Notes on a minibinder against the Azospirillum killer protein

The target is the plasmid maintenance system killer protein from Azospirillum.

Target sequence: MAILSFADNRLEHLYRTEECPDIGADLRARILLALDRLNVVSHLQELKLPRSLRLSKDHREPNRFRIHVKDATWISFVWQHPDCLEVRLE

Starting binder, the first template: SAAERRARQEQLFRRLQEWLDTGIELARRRNRRRGQGPPSAEAEDEEGDIDLIVLTTIAALRAPGALSPEKARTIRGRLRELLALLAQ

Structure prediction before any mutation:
């Protein structure tokens, strides 16, 4: 139940520092909330709720899933129980 | 290291407090709408935000070592306040 790696260097920087001048404060806060969710969940099934996360599988990659943040912004990750790997913005 | 763990705990604590403040305001807004017919798209989005805040907070409280015991007690108190507003 942790984020073990990022596939997106800007997202990793945002997570570590909370700074990203290219993103408005509201979207930044929502991305950080979603990342905190990923970092503390212990089972993939927990991410089915709330339904607004719209948890879905990316059938093009094994064990890659995505959750919705806002508008066109999604976060995807590889689920390797109980951890998230290769986290990136979509 | 213990310093890195403490820093991560502090960061999560601060963010959870900010999100719980947001959740409490959204819950008050929701309570003001009571009895005003079908919810708007904005009201439904706000319900989703409240739910995400609550579920993220619960998961953080259950995750070993995510918060120090003192900080976890503070977050539980804030979560109880939010849940009380949602129960109105």
């Amino acid at each position: 139940m942790a984020i073990l790696s990022f596939a997106d260097n800007r997202l990793e920087h945002l997570y570590r520092t909370e700074e990203c001048p290219d993103i408005g404060a509201d979207l930044r806060a929502r991305i950080l909330l979603a990342l905190d969710r990923l970092n503390v969940v212990s089972h993939l099934q927990e991410l089915k709720l709330p339904r607004s996360l719209r948890l879905s599988k990316d059938h093009r990659e094994p064990n890659r899933f995505r959750i919705h943040v806002k508008d066109a912004t999604w976060i995807s990750f590889v689920w390797q129980h109980p951890d998230c790997l290769e986290v990136r913005l979509e | 290291s213990a310093a890195e763990r403490r820093a991560r705990q502090e960061q999560l604590f601060r963010r959870l407090q900010e999100w719980l403040d947001t959740g409490i305001e959204l819950a008050r807004r929701r309570n003001r709408r009571r009895g005003q017919g079908p919810p708007s798209a904005e009201a439904e989005d706000e319900e989703g935000d409240i739910d995400l805040i609550v579920l993220t907070t619960i998961a953080a409280l259950r995750a070993p070592g995510a918060l120090s015991p003192e900080k976890a007690r503070t977050i539980r108190g804030r979560l109880r306040e939010l849940l009380a507003l949602l129960a109105q």

Every structure here is a computed model, and every verdict on a mutant comes from predicted interface scores, not from affinities measured at the bench.

The first mutant carries A59W. Ala59 sits on the binder's second helix, where its small side chain rests against the target's Val40. The edit puts the largest natural side chain in place of one of the smallest. The mutant is a poorer predicted binder, and the template stays as it was. Trp59 leaves Val40 and lies against the target's Arg37 and Glu46 instead. A likely reason is size: the indole seems too big for the space alanine filled, and it trades a greasy neighbor for two charged ones.

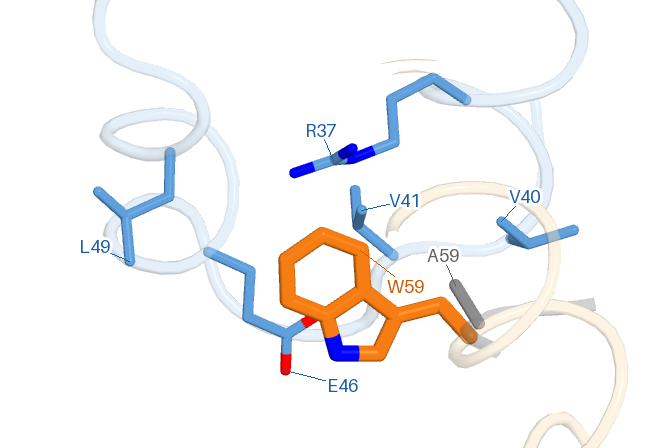
Close-up of A59W, with the old side chain in gray, the new one in orange and the target's Arg37, Val40, Val41, Glu46 and Leu49 in blue. Dashes in these pictures mark polar contacts in a single prediction; some don't hold up in repeat predictions, and the text doesn't count them.

The next edit is D49L, also on the second helix. Asp49 forms a salt bridge with the target's Arg30, so the edit removes a charge that has an obvious partner. Even so, this mutant ranks better, and D49L is carried into the template. Leu49 makes only light contact with Arg30 and Leu33, while the binder's Asp45, on the same helix, now forms salt bridges with the target's Arg30 and Lys70. Perhaps leucine suits the edge of this partly greasy patch, with Asp45 meeting the positive charge in place of Asp49, though the light contacts alone do not prove it.

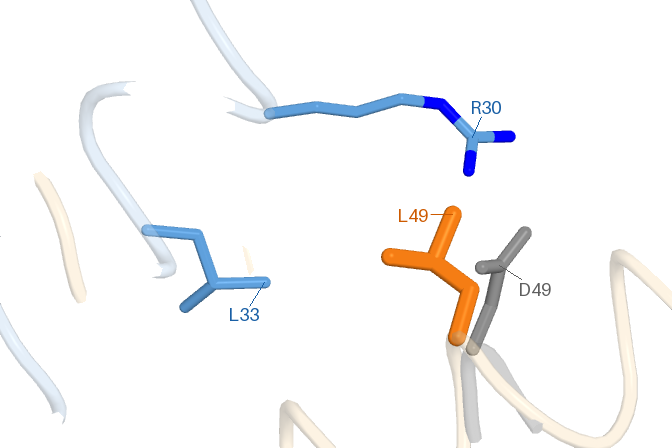
Close-up of D49L, showing the target's Arg30 and Leu33.

R15Y moves to the first helix. Arg15 lies against the target's Glu18 and Leu32 and forms salt bridges with both Glu18 and Asp36. Tyrosine offers an aromatic ring and a hydroxyl, but no positive charge. The edit is expected to hurt binding badly, so the template keeps Arg15. The model gives no trustworthy placement for the mutant, so its new contacts cannot be described. The loss of a positive charge facing two acids is the plainest explanation.

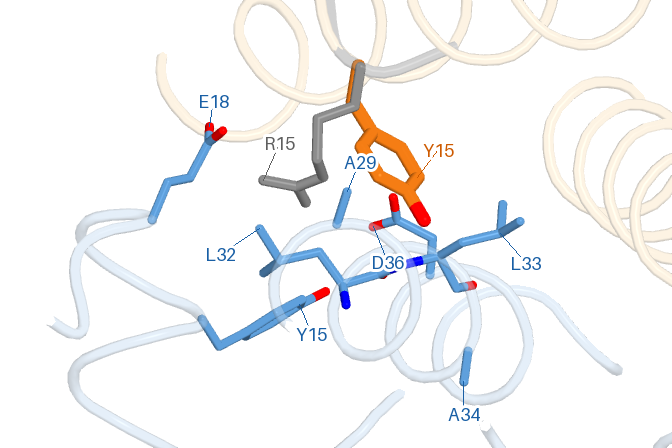
Close-up of R15Y laid onto the earlier design's pose, with the target's Tyr15, Glu18, Ala29, Leu32, Leu33, Ala34 and Asp36.

W19Y comes next, one turn further along the same helix. Trp19 is packed against the target's Ala29, Arg30 and Leu33. Tyrosine is smaller, still aromatic, and carries a hydroxyl. Predicted affinity is higher with this edit, and the template now holds Tyr19 as well as Leu49. The new side chain hydrogen-bonds to Asp36 and to the backbone of Leu32 and Leu33, and it packs on Leu33 and Asp36. Elsewhere, the binder's Ala63 loses its contact with Val40. The gain probably reflects a ring that keeps its hold on Leu33 while adding polar contacts.

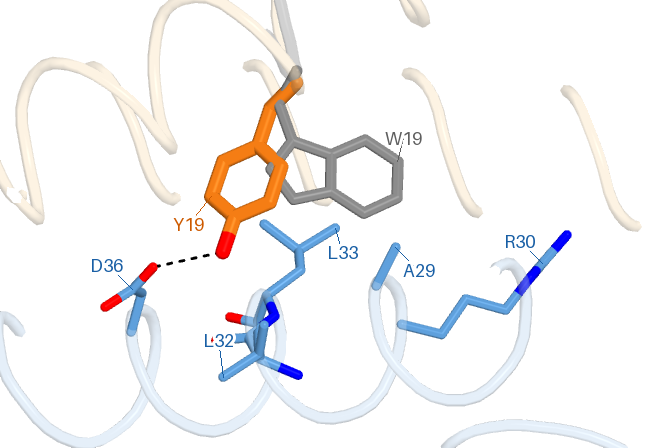
Close-up of W19Y, showing the target's Ala29, Arg30, Leu32, Leu33 and Asp36.

In L55K, a greasy side chain on the second helix becomes a charged one. Leu55 packs on the target's Leu49 and Pro50, and its backbone hydrogen-bonds to Arg37. The mutant ranks about level with the template, which is kept. Lys55 holds the backbone hydrogen bond and the contact with Leu49 but gives up Pro50. Lysine's long carbon chain can still lie against a greasy neighbor, which may be why so little changes.

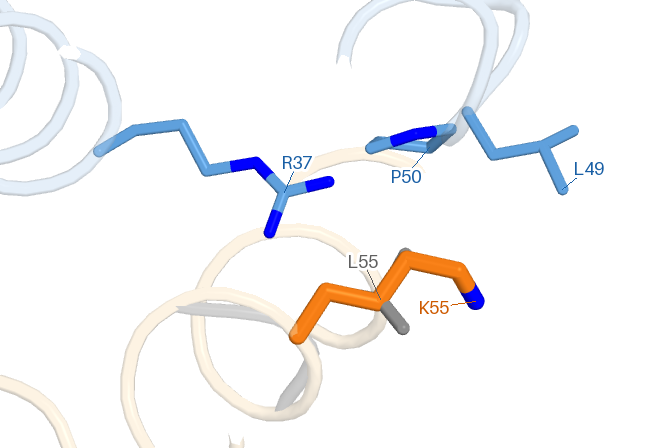
Close-up of L55K, showing the target's Arg37, Leu49 and Pro50.

L52F enlarges a side chain in the middle of the second helix's contact face. Leu52 packs on the target's Leu33, Arg37, Pro50 and Leu53. No real change in binding is predicted, and the template stands. Phe52 keeps all four neighbors and adds Ala34; Ala63 of the binder regains Val40, while the backbone hydrogen bond from Leu55 to Arg37 disappears. One greasy side chain has replaced another here, so a near tie is unsurprising.

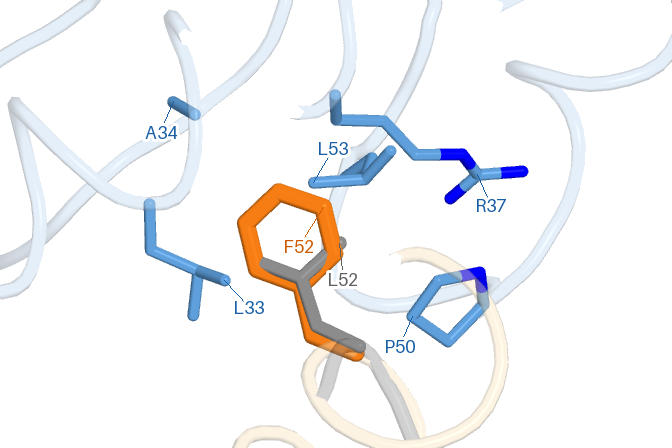
Close-up of L52F, showing the target's Leu33, Ala34, Arg37, Pro50 and Leu53.

R15I returns to the arginine on the first helix that packs on Glu18 and Leu32 and pairs with Glu18 and Asp36. Isoleucine is greasy and uncharged. This mutant is a far poorer predicted binder, and Arg15 remains in the template. Ile15 still packs on Glu18 but loses Leu32 and both salt bridges, and the binder's Gln11 loses its hydrogen bonds to Glu18 and to the backbone of Arg16. As with tyrosine, the missing positive charge is the likely cause.

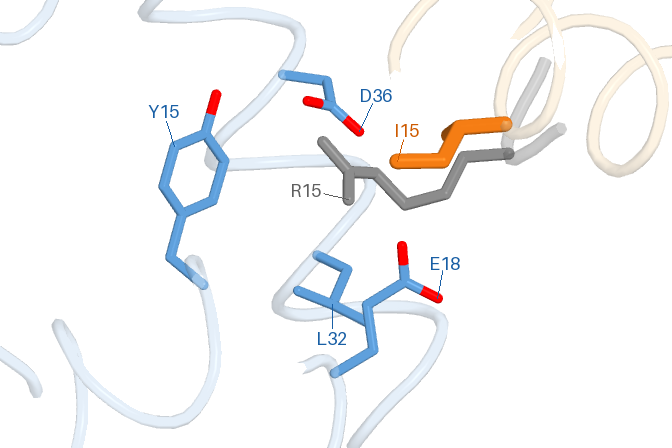
Close-up of R15I, showing the target's Tyr15, Glu18, Leu32 and Asp36.

D51M swaps an acid on the second helix for a longer, greasy side chain. Asp51 touches only the target's Pro50. Since proline is nonpolar, methionine might look like the more natural partner. Predicted affinity barely moves, and the template keeps Asp51. Met51 packs on Pro50 just as the aspartate did, so the contact list offers no reason to expect a difference.

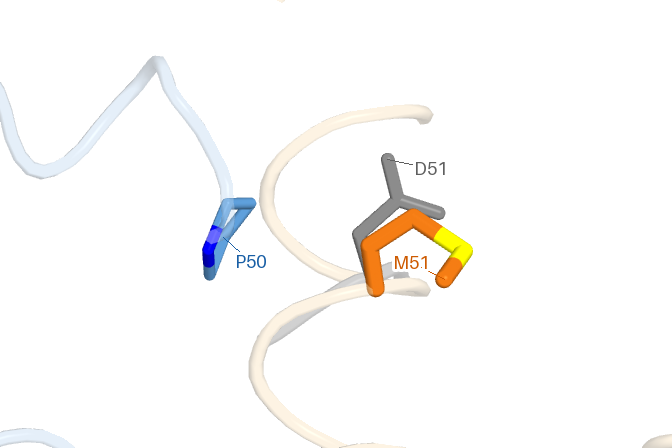
Close-up of D51M, showing the target's Pro50.

Q11R adds a positive charge near the start of the first helix. The side chain of Gln11 hydrogen-bonds to the target's Glu18 and to the backbone of Arg16. Arginine could in principle pair with Glu18, but Arg16 is close by. The result is roughly a tie, and the edit is not carried forward. Arg11 only grazes Arg16 and makes no contact with Glu18. Repulsion between the two arginines may offset the pull of the acid; in any case, the lost hydrogen bonds seem to cost little.

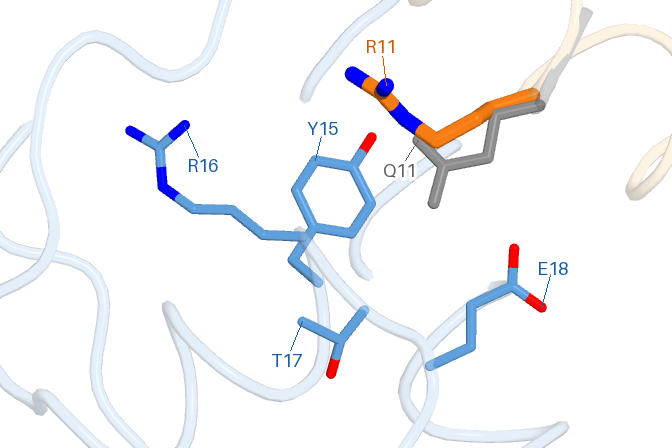
Close-up of Q11R, showing the target's Tyr15, Arg16, Thr17 and Glu18.

Y19H tests another ring at position 19. Tyr19 packs on the target's Leu33 and Asp36 and hydrogen-bonds to Asp36 and to the backbone of Leu32 and Leu33. Histidine is smaller, but it is also aromatic and polar. The mutant is predicted to bind about as well as the template, which keeps Tyr19. His19 retains Leu33 and the hydrogen bond to Asp36 but loses those to the backbone. The binder's Arg15 now packs on Asp36 and its Ile53 on Leu33, which may make up for the loss.

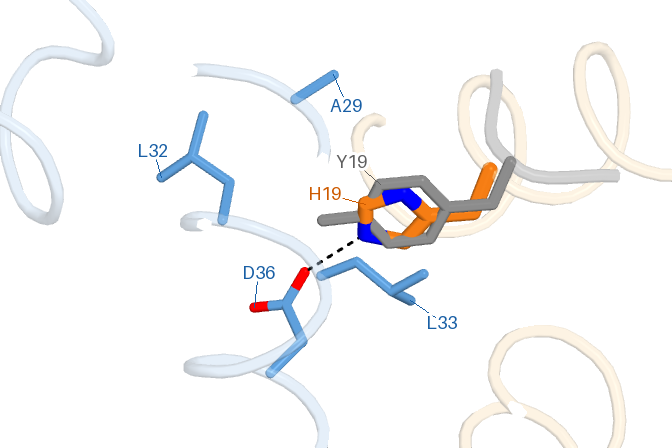
Close-up of Y19H, showing the target's Ala29, Leu32, Leu33 and Asp36.

L55M exchanges one greasy side chain for a more flexible one. Leu55 packs on the target's Leu49 and Pro50, with its backbone hydrogen-bonded to Arg37. Expected binding is essentially unchanged, so the template stays. Met55 keeps every one of these contacts, and the binder's Ala63 regains Val40. With size and polarity so alike, a similar ranking makes sense.

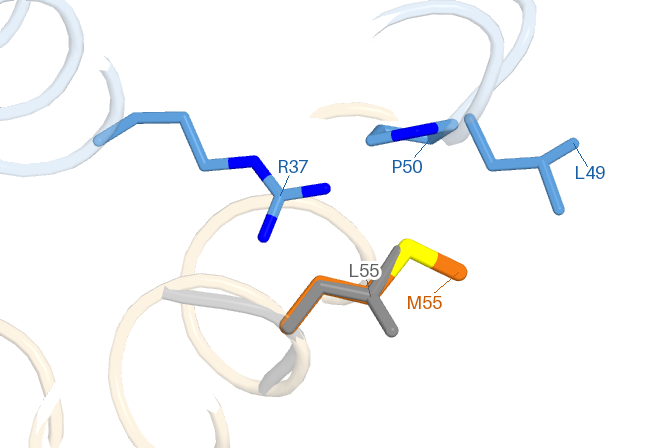
Close-up of L55M, showing the target's Arg37, Leu49 and Pro50.

T56S trims a single methyl group from the second helix. Thr56 packs on the target's Leu33, Asp36 and Arg37. The edit neither helps nor hurts to any clear degree in the predictions, and Thr56 is retained. Ser56 touches only Arg37, while the binder's Ala63 packs on Val40 once more. The smaller side chain reaches fewer neighbors, but the ranking suggests that those contacts were worth little.

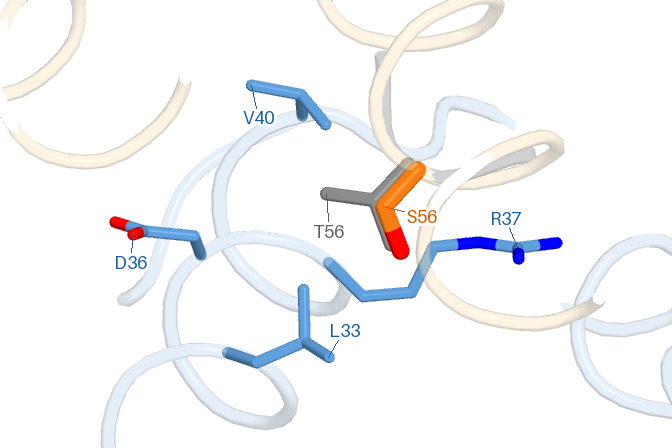
Close-up of T56S, showing the target's Leu33, Asp36, Arg37 and Val40.

R14M removes a positive charge from the first helix. In the present template, Arg14 only brushes the target's Glu18, although it formed a salt bridge there in the starting design. The mutant lands about even with the template, which is unchanged. Met14 has no steady contact with the target, and Gln11 loses its hydrogen bond to Glu18. An arginine that was hardly engaged probably had little to lose.

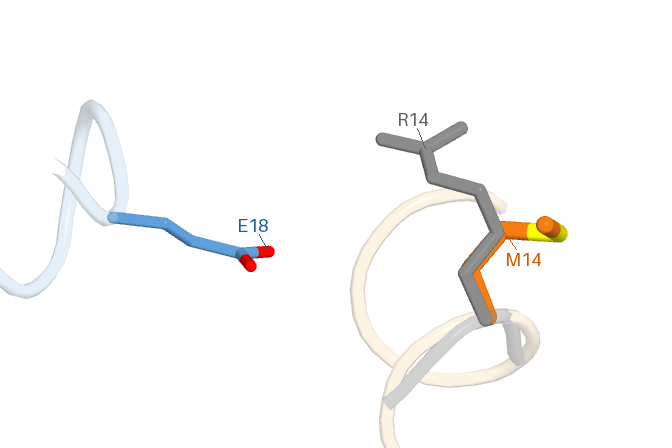
Close-up of R14M, showing the target's Glu18.

R15V puts a small, greasy side chain where Arg15 packs on Glu18 and Leu32 and forms its salt bridges with Glu18 and Asp36. The edit is predicted to diminish binding greatly, and the template holds on to the arginine. Val15 only skims the two acids, and Gln11 loses its hydrogen bond to the backbone of Arg16. Q11R gave up that same bond with little effect, so the loss of Arg15's charge is the likelier cause.

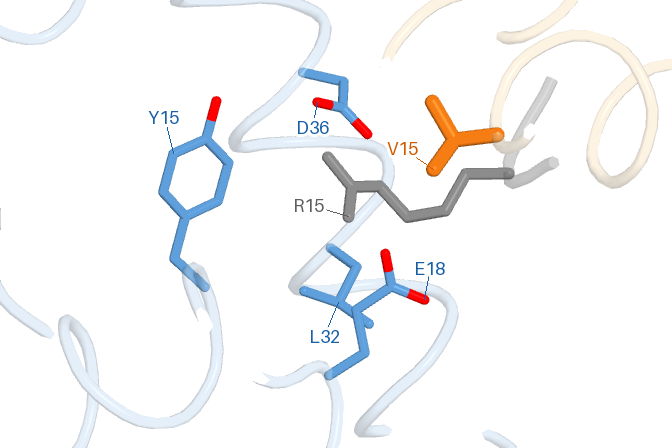
Close-up of R15V, showing the target's Tyr15, Glu18, Leu32 and Asp36.

D45E lengthens an acid on the second helix without changing its charge. Asp45 forms salt bridges with the target's Arg30 and Lys70. The mutant and the template rank much the same, and Asp45 is kept. Glu45 just reaches Arg30 and loses Lys70; the binder's Leu49 now packs on Arg30, while Gln11 loses Glu18 and Leu55 loses Pro50. These contacts do not explain the tie, though they hint that the exact pairing at position 45 is not decisive.

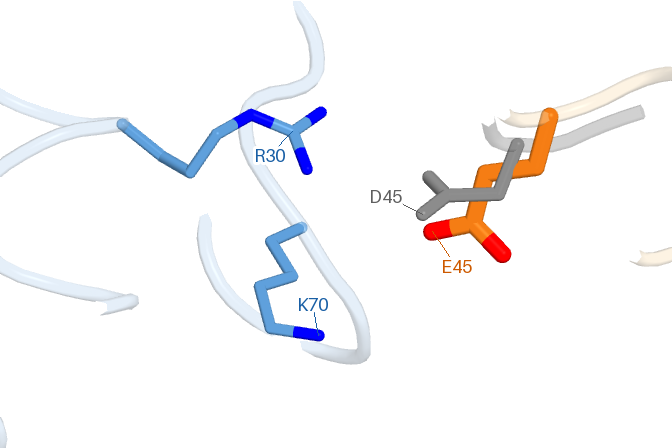
Close-up of D45E, showing the target's Arg30 and Lys70.

D51F places a large aromatic ring where Asp51 packs on the target's Pro50. Predicted binding stays level, and the edit is not adopted. Phe51 makes only slight contact with Pro50. The ring seems to find no greasy surface to settle on, so its added bulk brings no visible benefit.

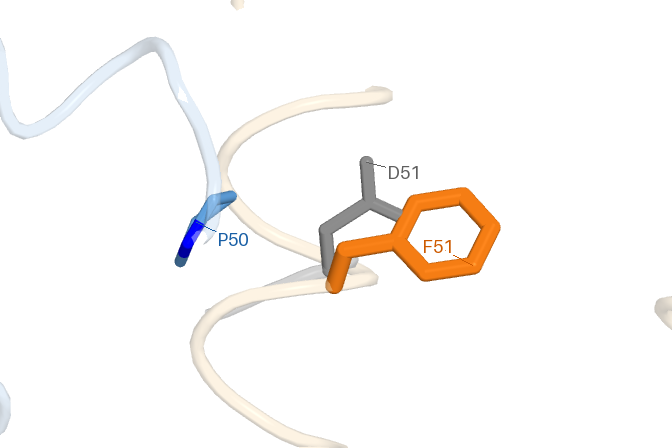
Close-up of D51F, showing the target's Pro50.

The best design overall is therefore the template carrying D49L and W19Y, which ranks far better than the starting binder in the predictions.

Best design: SAAERRARQEQLFRRLQEYLDTGIELARRRNRRRGQGPPSAEAEDEEGLIDLIVLTTIAALRAPGALSPEKARTIRGRLRELLALLAQ

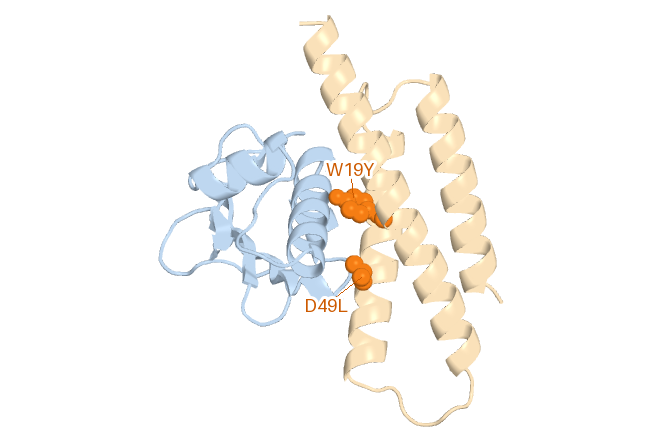
The whole final complex, with the target in pale blue, the binder in pale orange, and the side chains that differ from the start as orange spheres.

For this target, the predictions favor a first helix that brings a positive charge to the acidic pair Glu18 and Asp36. Arginine at position 15 does this, and tyrosine, isoleucine and valine all rank far worse there. Position 19 favors a ring that can both pack on Leu33 and hydrogen-bond to Asp36: tyrosine ranks above tryptophan, and histidine about equals tyrosine. On the second helix, position 49 favors leucine over aspartate, though the reason is less certain, and position 59 favors a small alanine beside Val40 over a bulky tryptophan. Leucine at position 52 covers the greasy patch of Leu33, Pro50 and Leu53, and phenylalanine does so about as well. Positions 11, 14, 45, 51, 55 and 56 tolerate the edits tried, so they look like poor places to seek large gains with similar changes. The things to avoid are losing the charge at position 15 and crowding position 59. Leu12, which packs on Asp36, and Pro64, which packs on Met1, were never varied, so their importance remains open.